# Side-chain chemistry at a minibinder interface with a YdhG-like domain

A surface that mixes hydrophobic side chains with acidic and basic ones poses a chemical problem: a binder must cover nonpolar atoms without stranding charges away from water. The largely helical site considered here belongs to a YdhG-like domain-containing protein from Lactobacillaceae.

Target sequence: MKKYNQIEDYLADLAPMQLEVVQIMRELLLDAAPGASEVISYNMPAIKQNGQVLVYFAATKSHLGFYPTAAPIVAFADRLQNYETSKGTIKIPYDRPLPVKLIRDIVAYRIGQAGGAKK

Starting minibinder, 86 residues: SLEELEAELLKKFRKKVRKTVKKLEKLEEKAKKGEKVDYSEVKDIVEKVRKKYPGLSPEETLKRAQTDYYRDKVKDFFKFLRLLRQ

This is the structural model for those sequences.
């Protein structure tokens, strides 16, 4: 299994459609989490803030995987009805527009969780 | 709704930017074949890459232009969306 040390190495291996969506997602997430950094964690792209990973994301053959952990998926269930989800996973097909506001709101939820965990 | 507007803007953004990326991709294929490349429609994009990455071949320059152009436009797009929300 190829190991990535930084996001640029990850991006270099993507097919064109995967690269397009991942580039959009990374900028969306950085905009939603000001001051966060990009890292590789569990061998995939992640956004890290204040020592904690907020969310992960990865390109698959058929969809962009968005991994905000289980709690946001429960909290946003009503707004996730049109997406395939599982514990900790939201699947976003490549042929659908990224749901910008929903993703931004999920990231804000994660920021609130992480801030609350650090008293 | 604002969510519907943002989705529509993103769709239009991707379609528009893909047109330019496809032009660069076609020029890259010409460069790979050793054919003469007409840069007239993408001159500014290519010159920016040449300045940032001196010493690339024409093929390498056109390939880099595809990713750098897209990334720059995505950054601009989210800056625009942020201003729209203010």
């Amino acid at each position: 299994m190829k190991k990535y040390n930084q996001i640029e190495d990850y991006l270099a291996d993507l097919a064109p459609m995967q690269l397009e969506v991942v580039q959009i997602m990374r900028e969306l997430l950085l905009d939603a989490a000001p001051g966060a950094s990009e890292v590789i964690s569990y061998n995939m792209p992640a956004i890290k803030q204040n020592g904690q990973v907020l969310v992960y994301f990865a390109a698959t053959k058929s969809h962009l995987g968005f991994y905000p952990t289980a709690a946001p998926i429960v909290a946003f269930a009503d707004r996730l009805q049109n997406y395939e989800t599982s514990k900790g996973t939201i699947k976003i097909p490549y042929d659908r527009p990224l749901p910008v506001k929903l993703i931004r709101d999920i990231v804000a939820y994660r920021i609130g969780q992480a801030g609350g965990a650090k008293k | 709704s604002l969510e519907e507007l943002e989705a529509e803007l993103l769709k239009k953004f991707r379609k528009k930017v893909r047109k330019t990326v496809k032009k660069l991709e076609k020029l890259e294929e010409k460069a790979k074949k050793g054919e003469k490349v007409d840069y007239s429609e993408v001159k500014d994009i290519v010159e920016k890459v040449r300045k940032k990455y001196p010493g690339l071949s024409p093929e390498e320059t056109l390939k880099r232009a595809q990713t750098d152009y897209y990334r720059d436009k995505v950054k601009d797009f989210f800056k625009f969306l942020r201003l729209l929300r203010q």

All structures, and all gains or losses in binding, are computed rather than measured. Each variant adds one mutation to the running best, initially the starting design, and is compared with it. Mutations always refer to the binder, and only improvements are carried forward.

## The helical face around target I24 and E27

L10Y, in binder helix 1, is predicted to be harmful. Leucine rests against target I24 and L98. Tyrosine keeps both, reaches P97 and hydrogen-bonds to the L98 backbone, but binder E6 and R85 lose their contacts with target R104. The larger ring may fit only at its neighbors' expense.

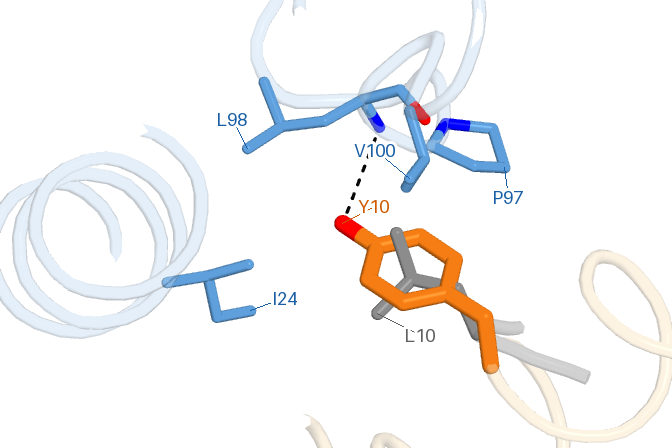
L10Y beside target I24, P97 and L98, with the old side chain gray, the new one orange and target residues blue. These views use one predicted model apiece and draw its polar contacts as dashes; a bond that most other predictions lack is treated as absent in the text.

R71Q, in helix 3, leaves the modelled interaction about the same. Arginine lies against target Q23, close to the like charge of R26, whereas glutamine only grazes them. Reduced repulsion may offset the lost packing.

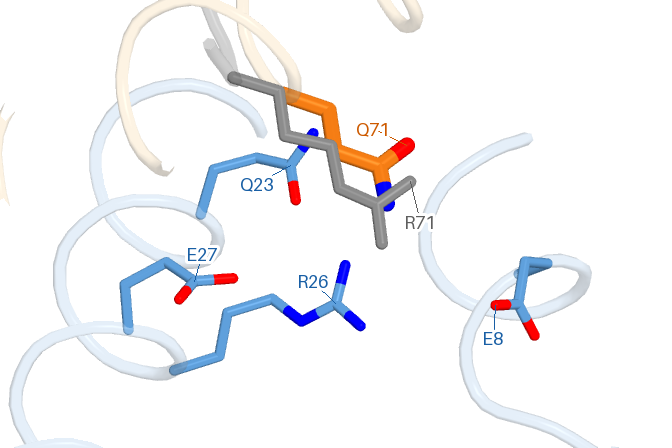
R71Q with target E8, Q23, R26 and E27.

With K75N, one turn along, the modelled interaction gets weaker. Asparagine replaces lysine's packing against target E27 with a hydrogen bond. A long, positive side chain probably suits this acidic neighbor better than a short, neutral amide.

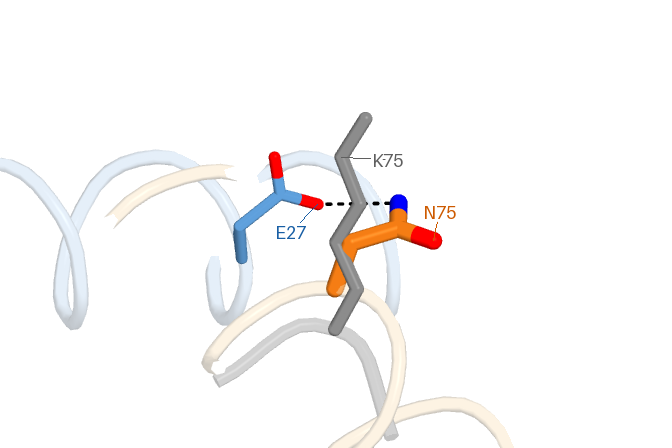
K75N beside target E27.

R14M, in helix 1, is computed to be unfavorable. Methionine preserves arginine's contact with target I24 but cannot form its salt bridge to E20, suggesting that nonpolar contact alone is insufficient here.

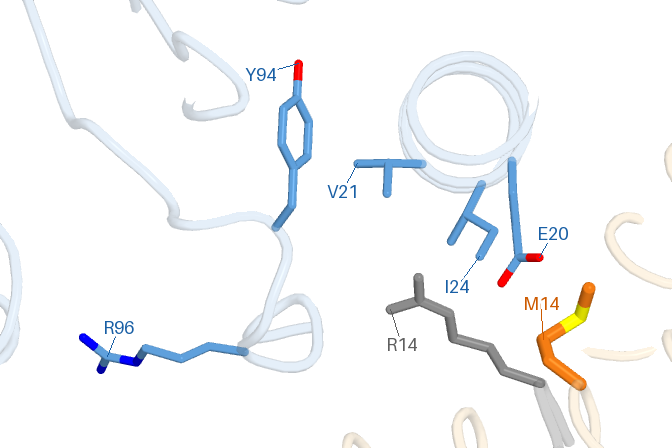
R14M with target E20, V21 and I24.

F78L, in helix 3, also weakens the modelled interaction. Phenylalanine spans target I24, E27 and L28, while leucine no longer reaches I24. Binder E6 and R85 lose contact with target R104 as well. The broad ring seems to fill this surface better.

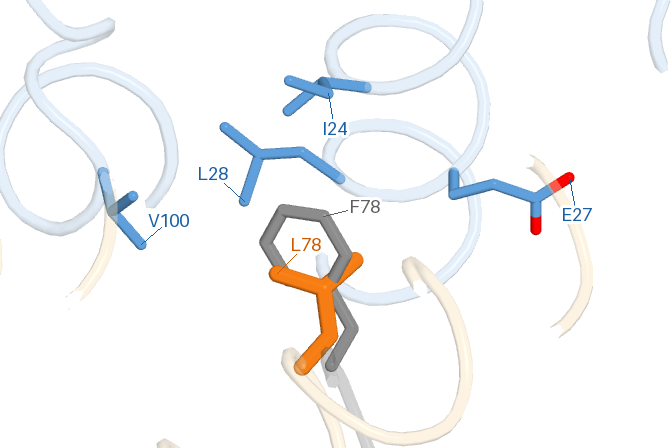
F78L with target I24, E27, L28 and V100.

## The basic patch at target K101 and R104

E6K, early in helix 1, is predicted to be very harmful. Glutamate forms a salt bridge with target R104, and lysine would put a like charge there. Repulsion is a plausible cause, although the variant cannot be placed reliably on the target.

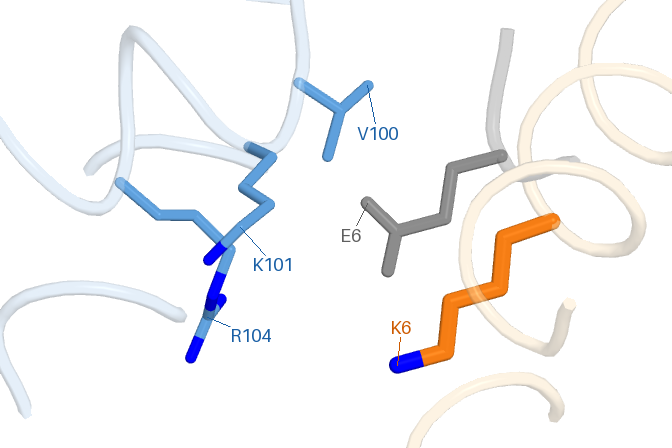
E6K near target V100, K101 and R104.

E3K is likewise computed to be strongly unfavorable. The original glutamate lies against target K101, and the variant has no dependable binding geometry. Even without a salt bridge, negative charge here probably complements the basic patch.

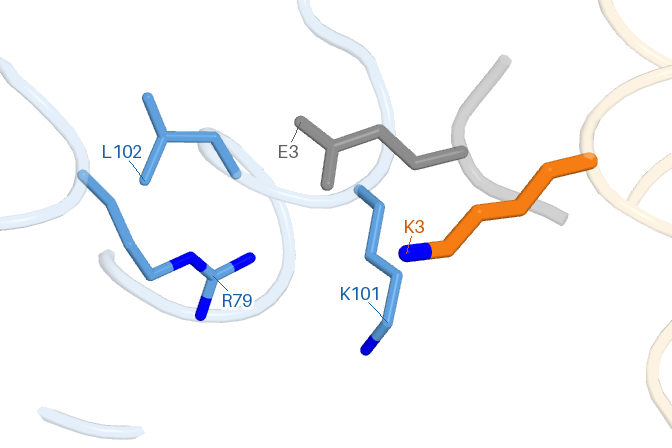
E3K laid onto the earlier design's pose, with target R79, K101 and L102.

## Along binder helix 3

T67I makes the modelled interaction much stronger, and this variant becomes the running best. Threonine only brushes target L19 and Q23. Isoleucine nestles against L11, A12 and L19, with a backbone hydrogen bond to Q23. Binder K63 also gains contact with target A12 and a hydrogen bond to the L14 backbone, while binder E25 meets target P16. Replacing a hydroxyl with hydrocarbon appears to fill a nonpolar patch and seat the surrounding residues.

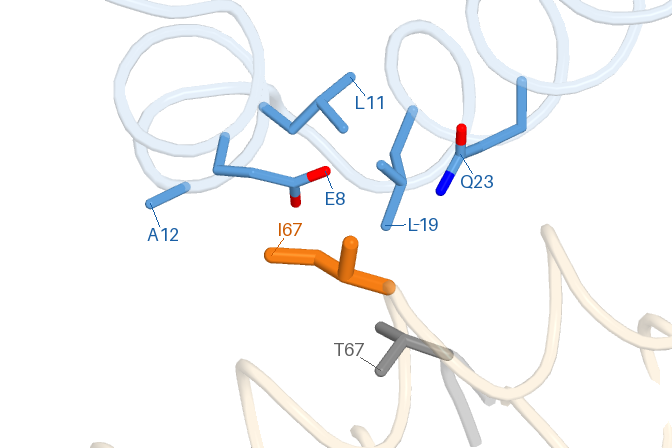
T67I with target L11, A12, L19 and Q23.

On this new background, F78H is predicted to be highly damaging. Phenylalanine covers target I24, E27 and L28, but the histidine variant yields no trustworthy arrangement of the complex. Together with F78L, this suggests that both size and hydrophobicity matter.

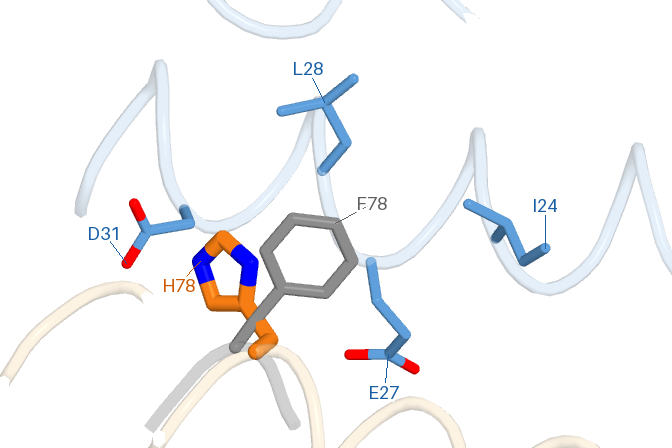
F78H with target I24, E27, L28 and D31.

The modelled interaction gets weaker with R64N. Arginine forms a salt bridge with target E8, whereas asparagine makes no consistent contact, presumably lacking the reach and charge.

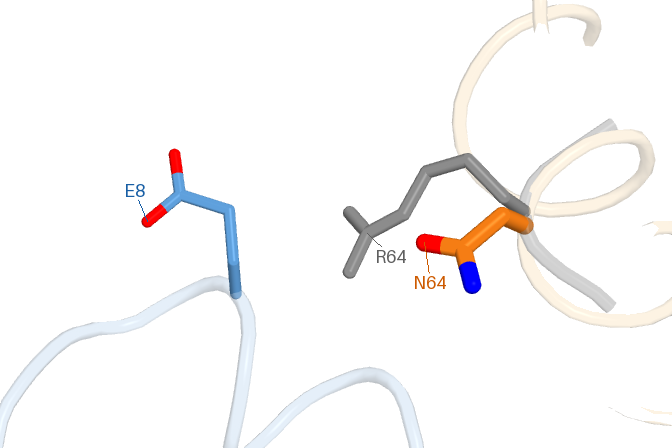
R64N beside target E8.

L83K is predicted to be harmless. Neither side chain makes lasting contact with the target, which probably explains why such a large chemical change is tolerated.

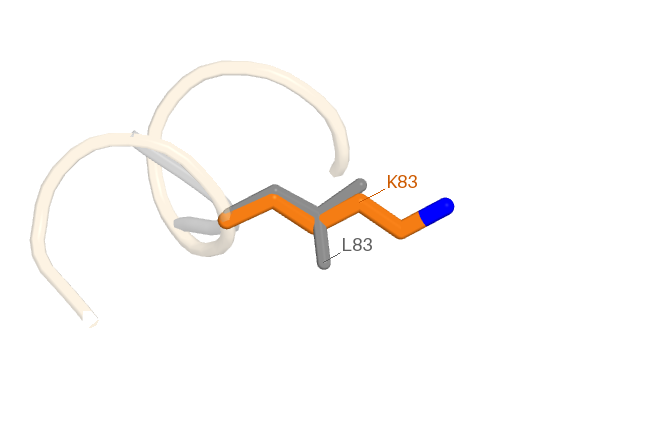
L83K, with no target residue close enough to be drawn.

I67W is computed to be highly unfavorable. Of isoleucine's partners, target L11, A12, L19 and Q23, tryptophan keeps only L11, and the contacts gained earlier by binder K63 and E25 disappear. The indole is probably too bulky to let the helix lie close.

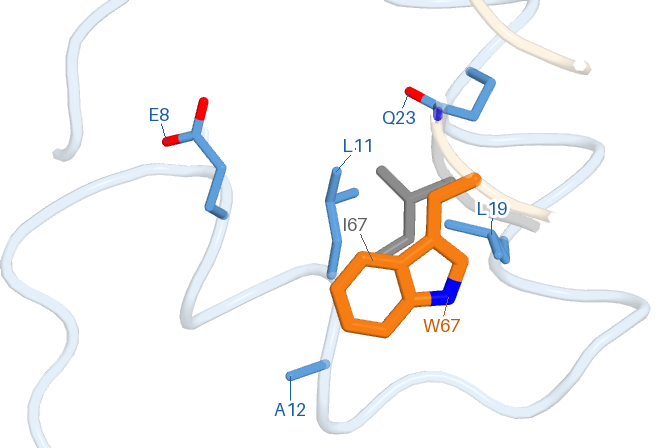
I67W with target L11, A12, L19 and Q23.

## The target helix from P16 to E27

Q66M, in helix 3, is predicted to be helpful and joins T67I in the running best. Glutamine skims target L19, and methionine only skims P16 and L19, while binder Y70 gains a hydrogen bond to the target P16 backbone. A less polar side chain may suit these neighbors, though such light contacts explain little.

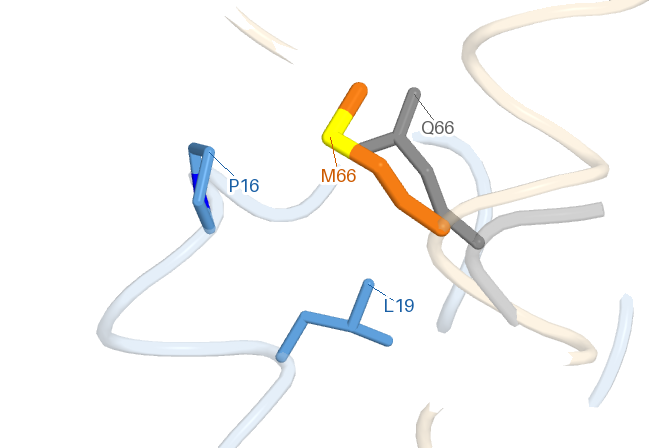
Q66M near target P16 and L19.

E25F, in helix 1, is computed to be neutral. Both side chains lean on target P16, and the aromatic ring finds no additional partner, so extra hydrophobicity apparently offers little here.

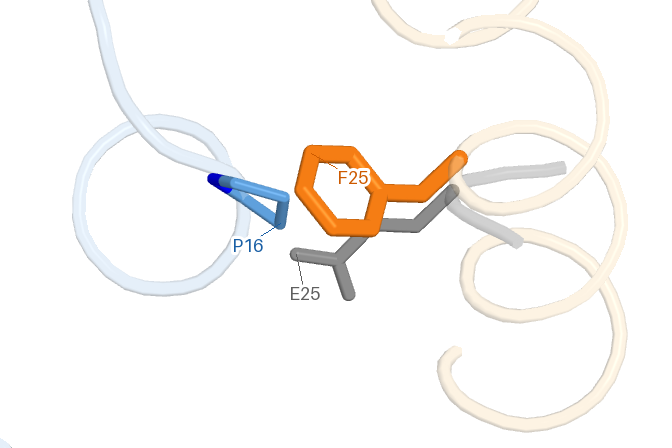
E25F beside target P16.

R18H makes the modelled interaction much weaker. Arginine lies along target E20 and forms a salt bridge with it, while histidine offers just a hydrogen bond. With no other contact changing, the lost charge pairing is the likely cause.

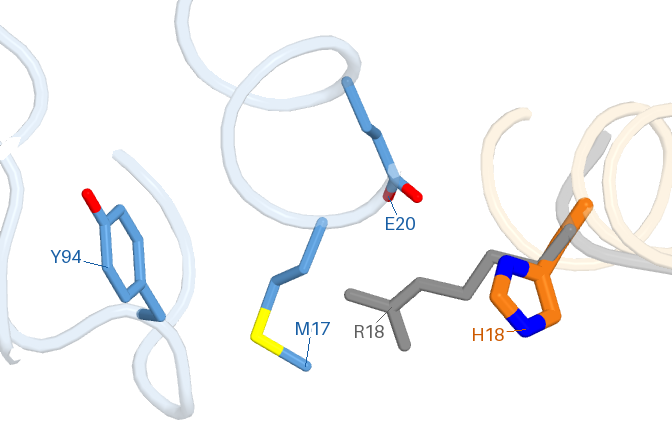
R18H with target M17, E20 and Y94.

R14W is predicted to be severely harmful. Tryptophan touches target E20 and I24, as arginine does, but loses the salt bridge. Binder E3, E6 and L10 also part from target K101, R104 and I24, respectively. As with R14M, the charge is missing, and here added bulk may also displace helix 1.

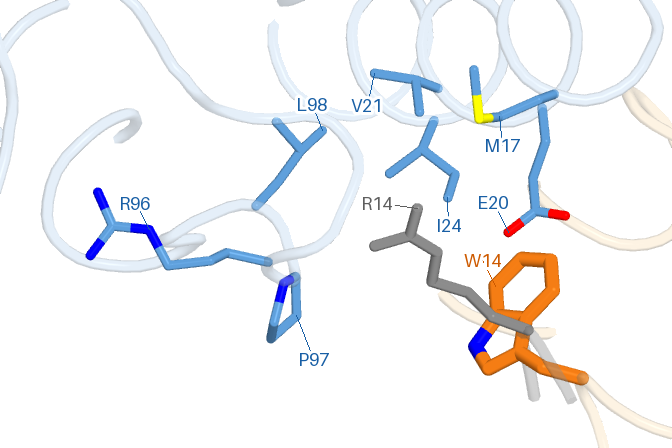
R14W with target E20, V21, I24 and L98.

Predicted binding is essentially unchanged by R71T. In the running best, arginine contacts target Q23 and R26 and forms a salt bridge with E27. Threonine instead hydrogen-bonds to Q23, while binder K75 takes up a salt bridge to target E27. As with R71Q, gains and losses seem to balance.

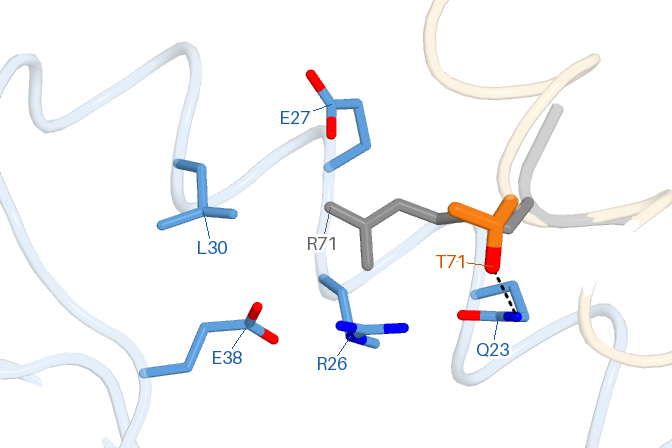
R71T with target Q23, R26 and E27.

Y70L, in helix 3, is computed to be favorable and is carried forward. Leucine retains tyrosine's packing against target L19, E20 and Q23 but gives up the hydrogen bond to the P16 backbone. Binder M66 now settles against target P16, so the smaller side chain may allow a closer nonpolar fit that outweighs the lost bond.

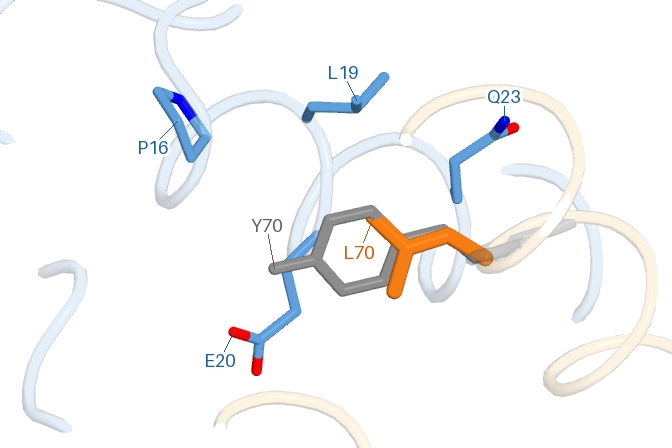
Y70L with target P16, L19, E20 and Q23.

## The interface as a whole

The best design carries T67I, Q66M and Y70L. Its interface is confidently predicted, and its modelled interaction is much stronger than that of the starting design.

Final sequence: SLEELEAELLKKFRKKVRKTVKKLEKLEEKAKKGEKVDYSEVKDIVEKVRKKYPGLSPEETLKRAMIDYLRDKVKDFFKFLRLLRQ

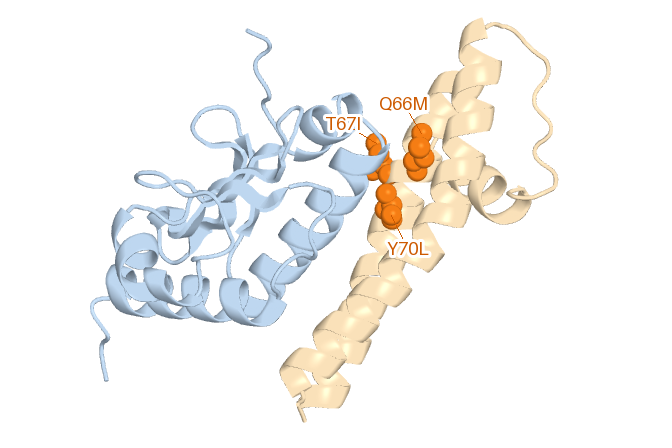
The final complex, with the target pale blue, the binder pale orange and side chains that differ from the start as orange spheres.

The predictions favor nonpolar side chains sized to their surroundings. Near target L11, P16 and L19, this means isoleucine at binder position 67, methionine at 66 and leucine at 70. Around target I24, leucine is preferred to tyrosine at binder position 10, and phenylalanine to leucine or histidine at 78.

They also favor complementary charges around that packing: binder R14 and R18 for target E20, binder R64 for target E8, binder K75 for target E27, and binder E3 and E6 facing target K101 and R104. Binder positions 25, 71 and 83 tolerate the mutations tried.

The changes to avoid, by these predictions, are reversing charge opposite the basic patch, placing bulky aromatics at binder positions 10, 14 or 67, and trading a well-matched charge for a neutral hydrogen bond.